Mutating a minibinder against an archaeal hydrogenase maturation protease

The target is a hydrogenase maturation protease from Archaea.

Target sequence: MRSILIFGVGNRILGDDGAGSIAAERLSHLSGEGIEIIDAGTSLYYYLWPLVYEERLPDEIIIMDIMVGEKPGTLHLLDFPQMGKGFLSTHLFPDTDLFRRISGRNVSIKFLLCEVGEYEKIFTENLSENGRCCVEKMVDFIENYIKKIK

Starting binder: MTFKERIRRFFEKQIRRFARESGNPEIAEILRANLPAILNPGTPSAEEVEAAKPHFGPFMRWLRKNR

Co-folded model of the target and the binder:
Amino acid sequence: MRSILIFGVGNRILGDDGAGSIAAERLSHLSGEGIEIIDAGTSLYYYLWPLVYEERLPDEIIIMDIMVGEKPGTLHLLDFPQMGKGFLSTHLFPDTDLFRRISGRNVSIKFLLCEVGEYEKIFTENLSENGRCCVEKMVDFIENYIKKIK
Amino acid sequence: MTFKERIRRFFEKQIRRFARESGNPEIAEILRANLPAILNPGTPSAEEVEAAKPHFGPFMRWLRKNR
Repeated sequence: MRSILIFGVGNRILGDDGAGSIAAERLSHLSGEGIEIIDAGTSLYYYLWPLVYEERLPDEIIIMDIMVGEKPGTLHLLDFPQMGKGFLSTHLFPDTDLFRRISGRNVSIKFLLCEVGEYEKIFTENLSENGRCCVEKMVDFIENYIKKIK
Repeated sequence: MTFKERIRRFFEKQIRRFARESGNPEIAEILRANLPAILNPGTPSAEEVEAAKPHFGPFMRWLRKNR
């Protein structure tokens, strides 16, 4: 795999909702030579729309986020087609036109989702124990992923 | 050039085109002043990002339709 973009998404002022953004920030030191890790926060689509028009595209995009689920800390790695409208990620309400247009240009799009169990979008910058667990799980996953391709 | 720098340059170019087509050169200054908050890796704060987004509504609609 020659090039990969890794995005962390989420709103840091809404508690665990920010876990993906925090994970990307923690991983940012691993960016280099074909691998870029971006803390996108709530701006993911601003980063993605230009790719519809750009000539040079990554081979792969991974988007890190939390999801609602019953087993906190459980990671899922899902391809874009499997992330249909029924999936439970609250940040990734799919603009299916955007993802379809990018994927149709030979870009692999994957979602790394971590279950946080019950979470509330409470106005706080603090993570719950489950949120912190998910940050660690996503960071560990990406660190191992990058190690294998270097 | 980093991915973020590529995206920043892309938006700066399209912002100038938008301002020209709308006949409003001041819109380019407003959008450029707010672009750093939109394209920040979690800094500035999430509140600054949300405050910047409304300025981009018409521009993003234009971009999606006219590109």

Every structure and binding outcome here comes from prediction, not measurement.

Trial 1 is I38S/A46P/F56L/L63E. Binder I38 in helix 2 and F56 in helix 3 rest against target Y46, while A46 meets target I13 and the L63 backbone hydrogen-bonds to target Y53. Predicted affinity falls sharply, and the binder cannot be placed reliably. Less hydrophobic cover for target Y46 may contribute, but no single mutation can be blamed.

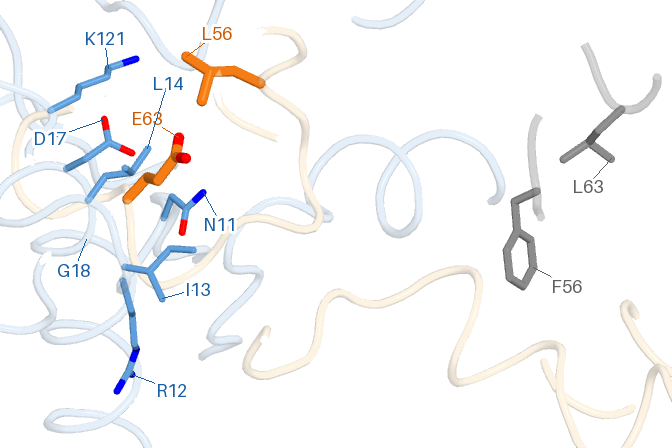
L63E and F56L, overlaid on the earlier pose near target R12, I13 and L14, with old side chains gray, new ones orange and target residues blue. These views use one predicted model apiece and draw its polar contacts as dashes; the text goes by what most predictions agree on, which may be fewer bonds.

Trial 2, R67I, changes the binder's C-terminal residue, which only grazes target Y53. The variant is a much poorer predicted binder, with no dependable pose. So light a contact does not explain the loss.

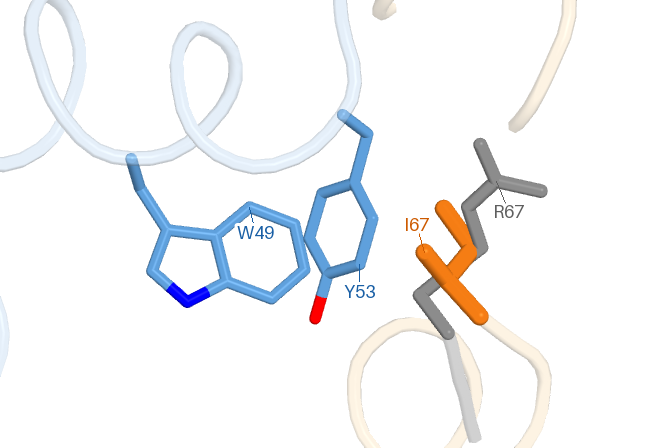
R67I beside target W49 and Y53.

Trial 3 is P41H/F56Y. Binder loop residue P41 brushes target D39, and F56 lies against target Y46. The modelled interaction gets weaker. Y56 adds a hydrogen bond to target Y46 and H41 skims target Y47, but binder K4 loses its packing on target Y47 and A46 leaves target I13. Such losses may outweigh the gains.

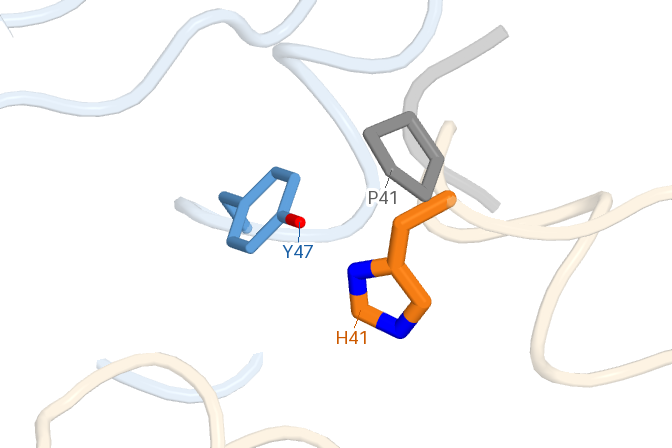
P41H near target Y47, with the old binder overlaid on the new pose.

Trial 4, F3T, replaces a helix 1 ring nestled among target L5, F7, I38, Y47 and L51. Predicted affinity is far lower, and no convincing complex forms. Threonine is probably too small and polar for this hydrophobic pocket.

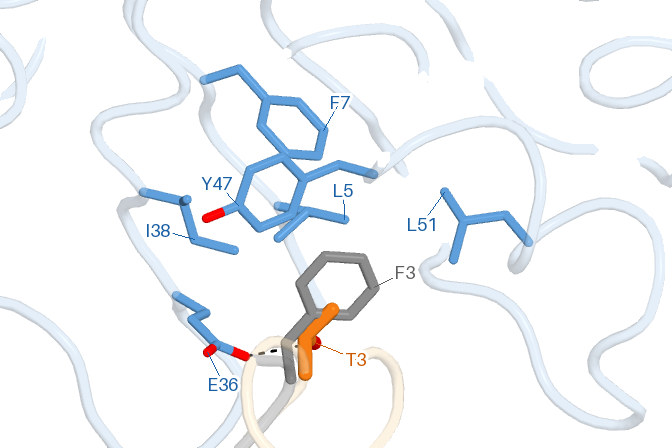
F3T with target L5, F7, I38, Y47 and L51.

Trial 5, G42I/F56H, alters a loop glycine just touching target D39 and the ring against target Y46. The modelled interaction gets much weaker, leaving the placement uncertain. Isoleucine could strain the loop, or histidine could be too polar a partner for the tyrosine.

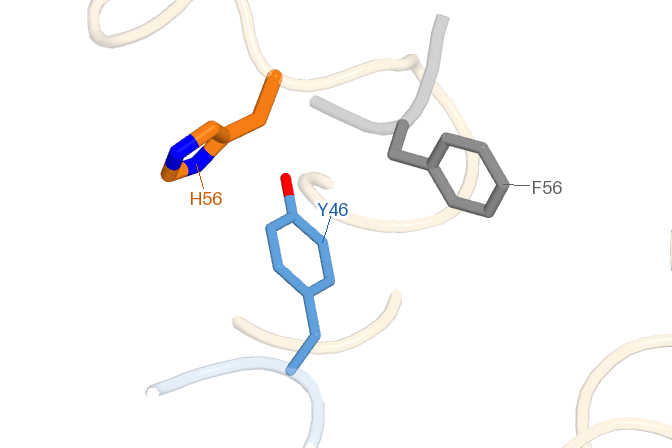
F56H near target Y46, overlaid on the earlier pose.

Trial 6 is R6L. This helix 1 arginine forms a salt bridge with target E54 and hydrogen-bonds to the backbone of target R56. Predicted affinity falls. Leucine merely leans on E54, the binder shifts, and its F3 loses target F7, I38 and Y47. The arginine's polar contacts may help keep F3 seated.

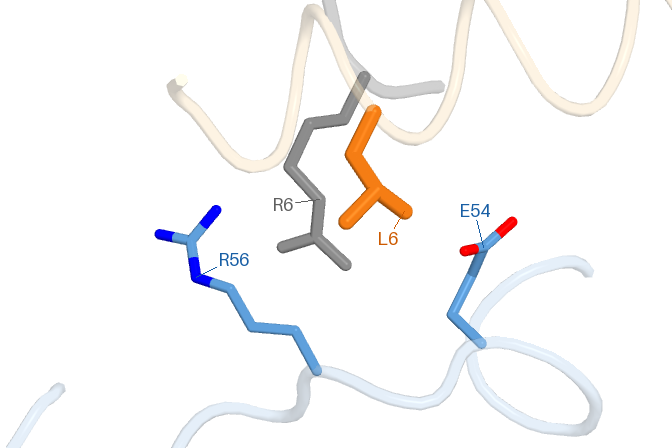
R6L with target E54 and R56.

Trial 7 is T2Y/F11M/I38Y/R67V. Binder F11, in helix 1, touches target Y46 and P50, and binder I38 touches target S43 and Y46. Near the chain ends, T2 and R67 make only glancing contact. The result is a far poorer predicted binder with no settled pose. Disturbed packing around Y46 is plausible, though replacing R67 was already costly alone.

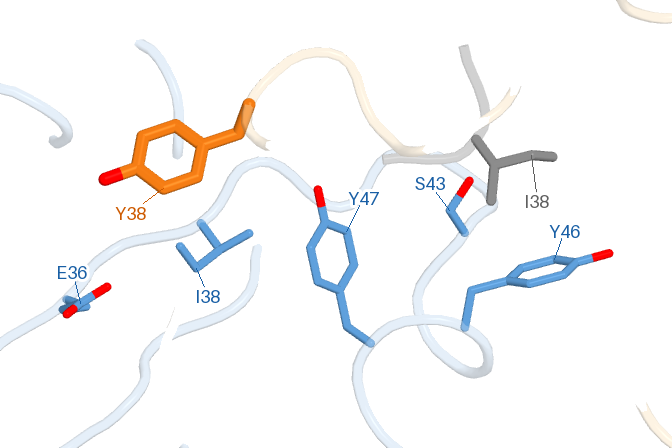
Binder I38Y near target S43, Y46 and Y47, overlaid on the earlier pose.

Trial 8, F11R, changes only the ring lying on target Y46 and P50. Predicted affinity drops steeply, and the model finds no trustworthy arrangement. A flexible, charged side chain probably suits this nonpolar surface badly.

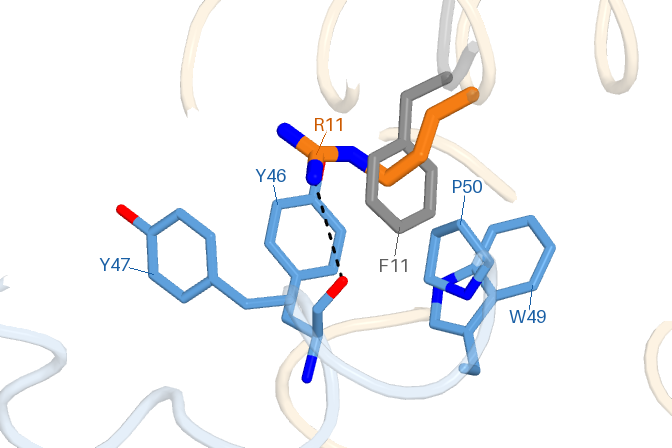
F11R with target Y46, Y47, W49 and P50.

Trial 9, R67K, makes a conservative swap at the light contact with target Y53. Predicted affinity is much lower, with no reliable pose. Positive charge alone seems insufficient here, although the starting contacts do not show why arginine matters.

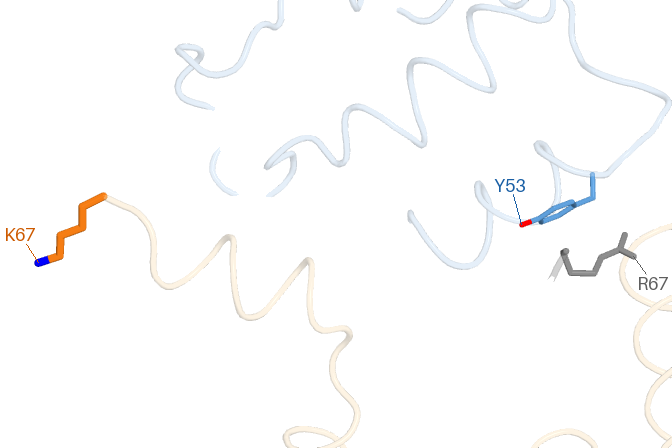
R67K near target Y53, overlaid on the earlier pose.

Trial 10 is L39Y. This helix 2 leucine sits against target Y47 and hydrogen-bonds to it through the backbone. The modelled interaction weakens. In a shifted pose, Y39 meets target Y46 instead, and binder I38 loses its packing there. The ring may be too bulky for the leucine's place.

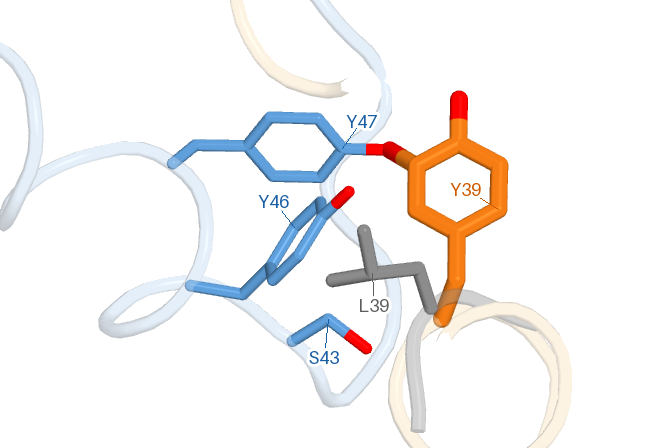
L39Y with target S43, Y46 and Y47, the old binder overlaid on the new pose.

Trial 11 is F10L/F11V/E47W/V49I. The helix 1 phenylalanines together cover target Y46, P50 and Y53, whereas E47 and V49 in helix 3 hardly engage the target. Predicted affinity falls a long way, and the docking is unresolved. Losing the rings is a likely cause, though not an isolated one.

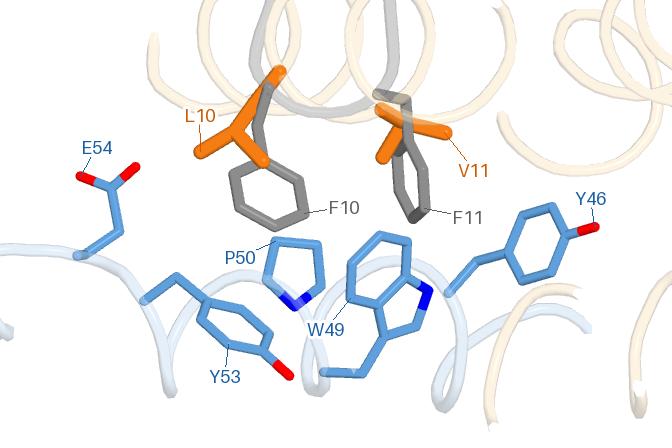
F10L and F11V with target Y46, W49, P50 and Y53.

Trial 12, F11Y, adds a hydroxyl to the ring against target Y46 and P50. Predicted affinity rises, and this variant replaces the starting design as the incumbent. Y11 keeps the packing and hydrogen-bonds to the backbone of target Y46. The gain probably comes from satisfying a backbone group without giving up the aromatic fit.

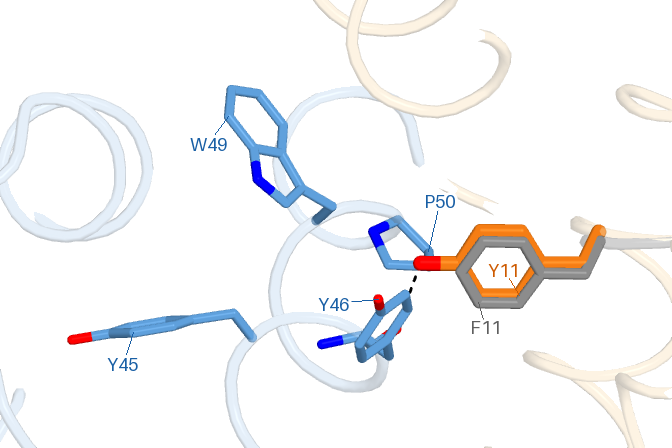
F11Y with target Y45, Y46, W49 and P50.

Trial 13 adds F10Y/G42S/A46P/R64E. In the incumbent, F10 touches target P50 and Y53, G42 has no steady partner, A46 meets target I13, and R64 in helix 3 lies on target W49. This is a better predicted binder and becomes the incumbent. Y10 covers target W49 and P50, S42 hydrogen-bonds to target R12 and D39, and P46 stays on target I13. E64 gains a hydrogen bond to target Y53 and a salt bridge with target R101. The new polar contacts plausibly help, but this trial cannot divide the credit.

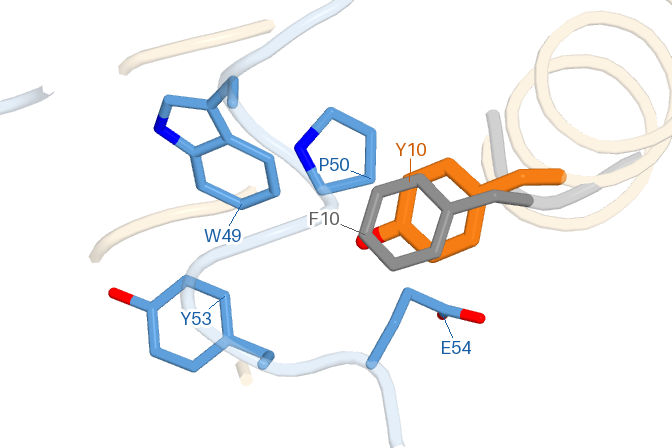
F10Y with target W49, P50, Y53 and E54.

Trial 14, S42A, removes the loop hydroxyl bonded to target R12 and D39. Predicted affinity is lower. Alanine only brushes D39, which suggests that the serine contributes through its hydrogen bonds.

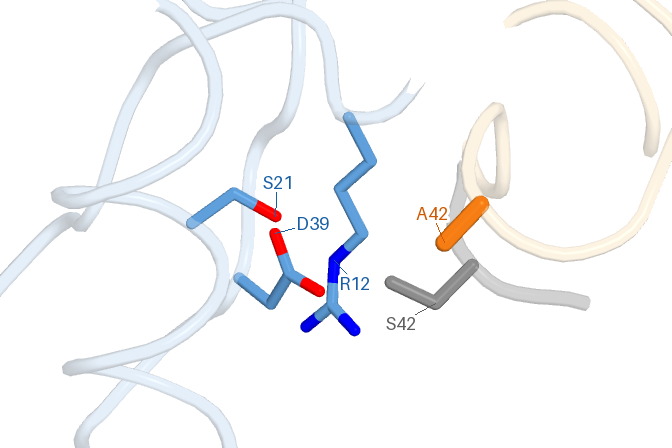
S42A with target R12, S21 and D39.

Trial 15, Y11W, enlarges the ring that touches target Y46 and P50 and bonds to the Y46 backbone. The modelled interaction gets weaker. Tryptophan keeps the hydrogen bond but lies on target W49 and P50, so ring shape appears to matter as well.

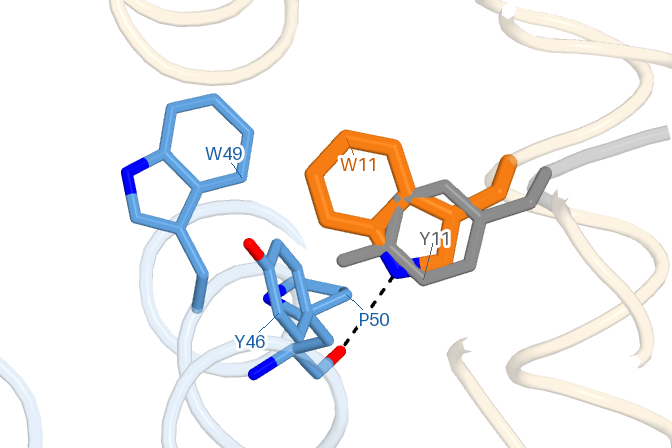
Y11W with target Y46, W49 and P50.

Trial 16, L39K, replaces the leucine against target Y47. Predicted affinity falls sharply. Lysine finds no stable partner, and neighboring binder I38 loses target S43 and Y46. Together with L39Y, this suggests a site suited to a moderately sized aliphatic residue.

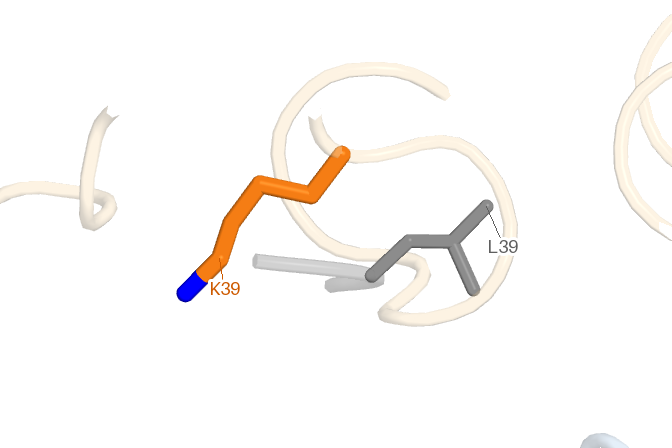
L39K, with the old binder overlaid on the new pose.

Trial 17, Y10F/Y11F, strips the hydroxyls from the rings covering target Y46, W49 and P50. The variant is a poorer predicted binder. F10 adds contact with target Y53, but F11 loses both its hydrogen bond and its packing at target Y46. That agrees with trial 12, while leaving the value of Y10 unsettled.

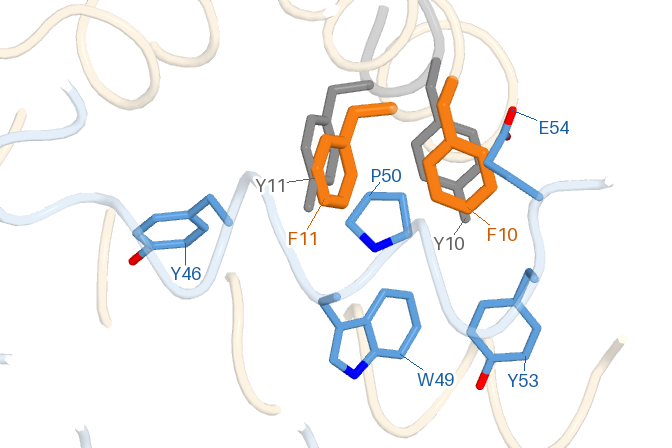
Y10F and Y11F with target Y46, W49, P50 and Y53.

Trial 18, P54E/K65E, changes helix 3 residues that have no lasting contact with the target. Predicted affinity is far higher, making this the incumbent. Neither glutamate engages the target steadily, and new packing of binder E64 on target W49 hardly explains so large a gain. Removing a proline may steady the helix, or the added negative charge may help.

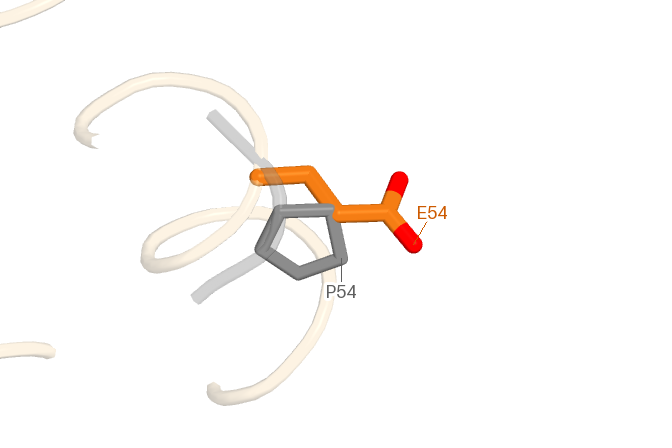
P54E, with no target residue near enough to draw.

Trial 19 is R6D/Y11W. Binder R6 now bonds to the backbone of target R56, close to that residue's like charge, and Y11 still holds target Y46 and P50. Predicted affinity falls. D6 forms a salt bridge with R56, and W11 keeps the tyrosine's contacts while adding target W49, but binder F3 loses target F7, I38 and L51. As with R6L, unseating F3 may be the cost, although Y11W was also unfavorable alone.

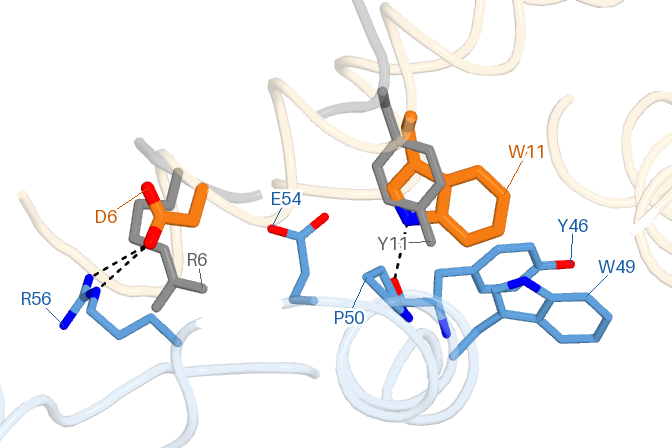
R6D and Y11W with target Y46, W49, P50, E54 and R56.

The best design overall comes from trial 18 and carries F10Y/F11Y/G42S/A46P/P54E/R64E/K65E. It is a far better predicted binder than the start, with a confidently modelled interface.

Final binder: MTFKERIRRYYEKQIRRFARESGNPEIAEILRANLPAILNPSTPSPEEVEAAKEHFGPFMRWLEENR

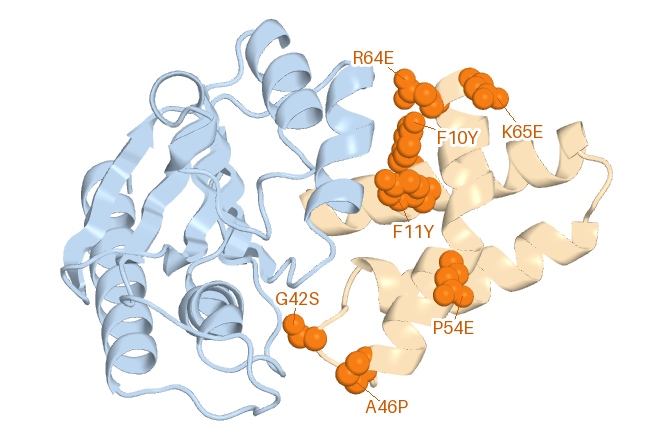
The final complex, with the target pale blue, the binder pale orange and side chains that differ from the start as orange spheres.

The predictions favor a binder that fills the pocket around target L5, F7, I38 and L51 and covers the helix bearing target Y46, Y47, W49 and P50. On binder helix 1, that means phenylalanine at 3, arginine at 6, probably an aromatic at 10, and tyrosine at 11 to combine packing with a backbone hydrogen bond. Binder I38, L39, F56 and M60 supply further hydrophobic cover, though only L39 is tested alone.

Around that core, the predictions favor serine at binder position 42 for hydrogen bonding near target D39, and arginine at 67, which bonds to target Y53 in the final model. They also favor P54E/K65E in helix 3, as a pair and for uncertain reasons. They disfavor a small polar residue at 3, positive charge or larger rings at 11 and 39, and new polar contacts that come at the expense of existing hydrophobic packing.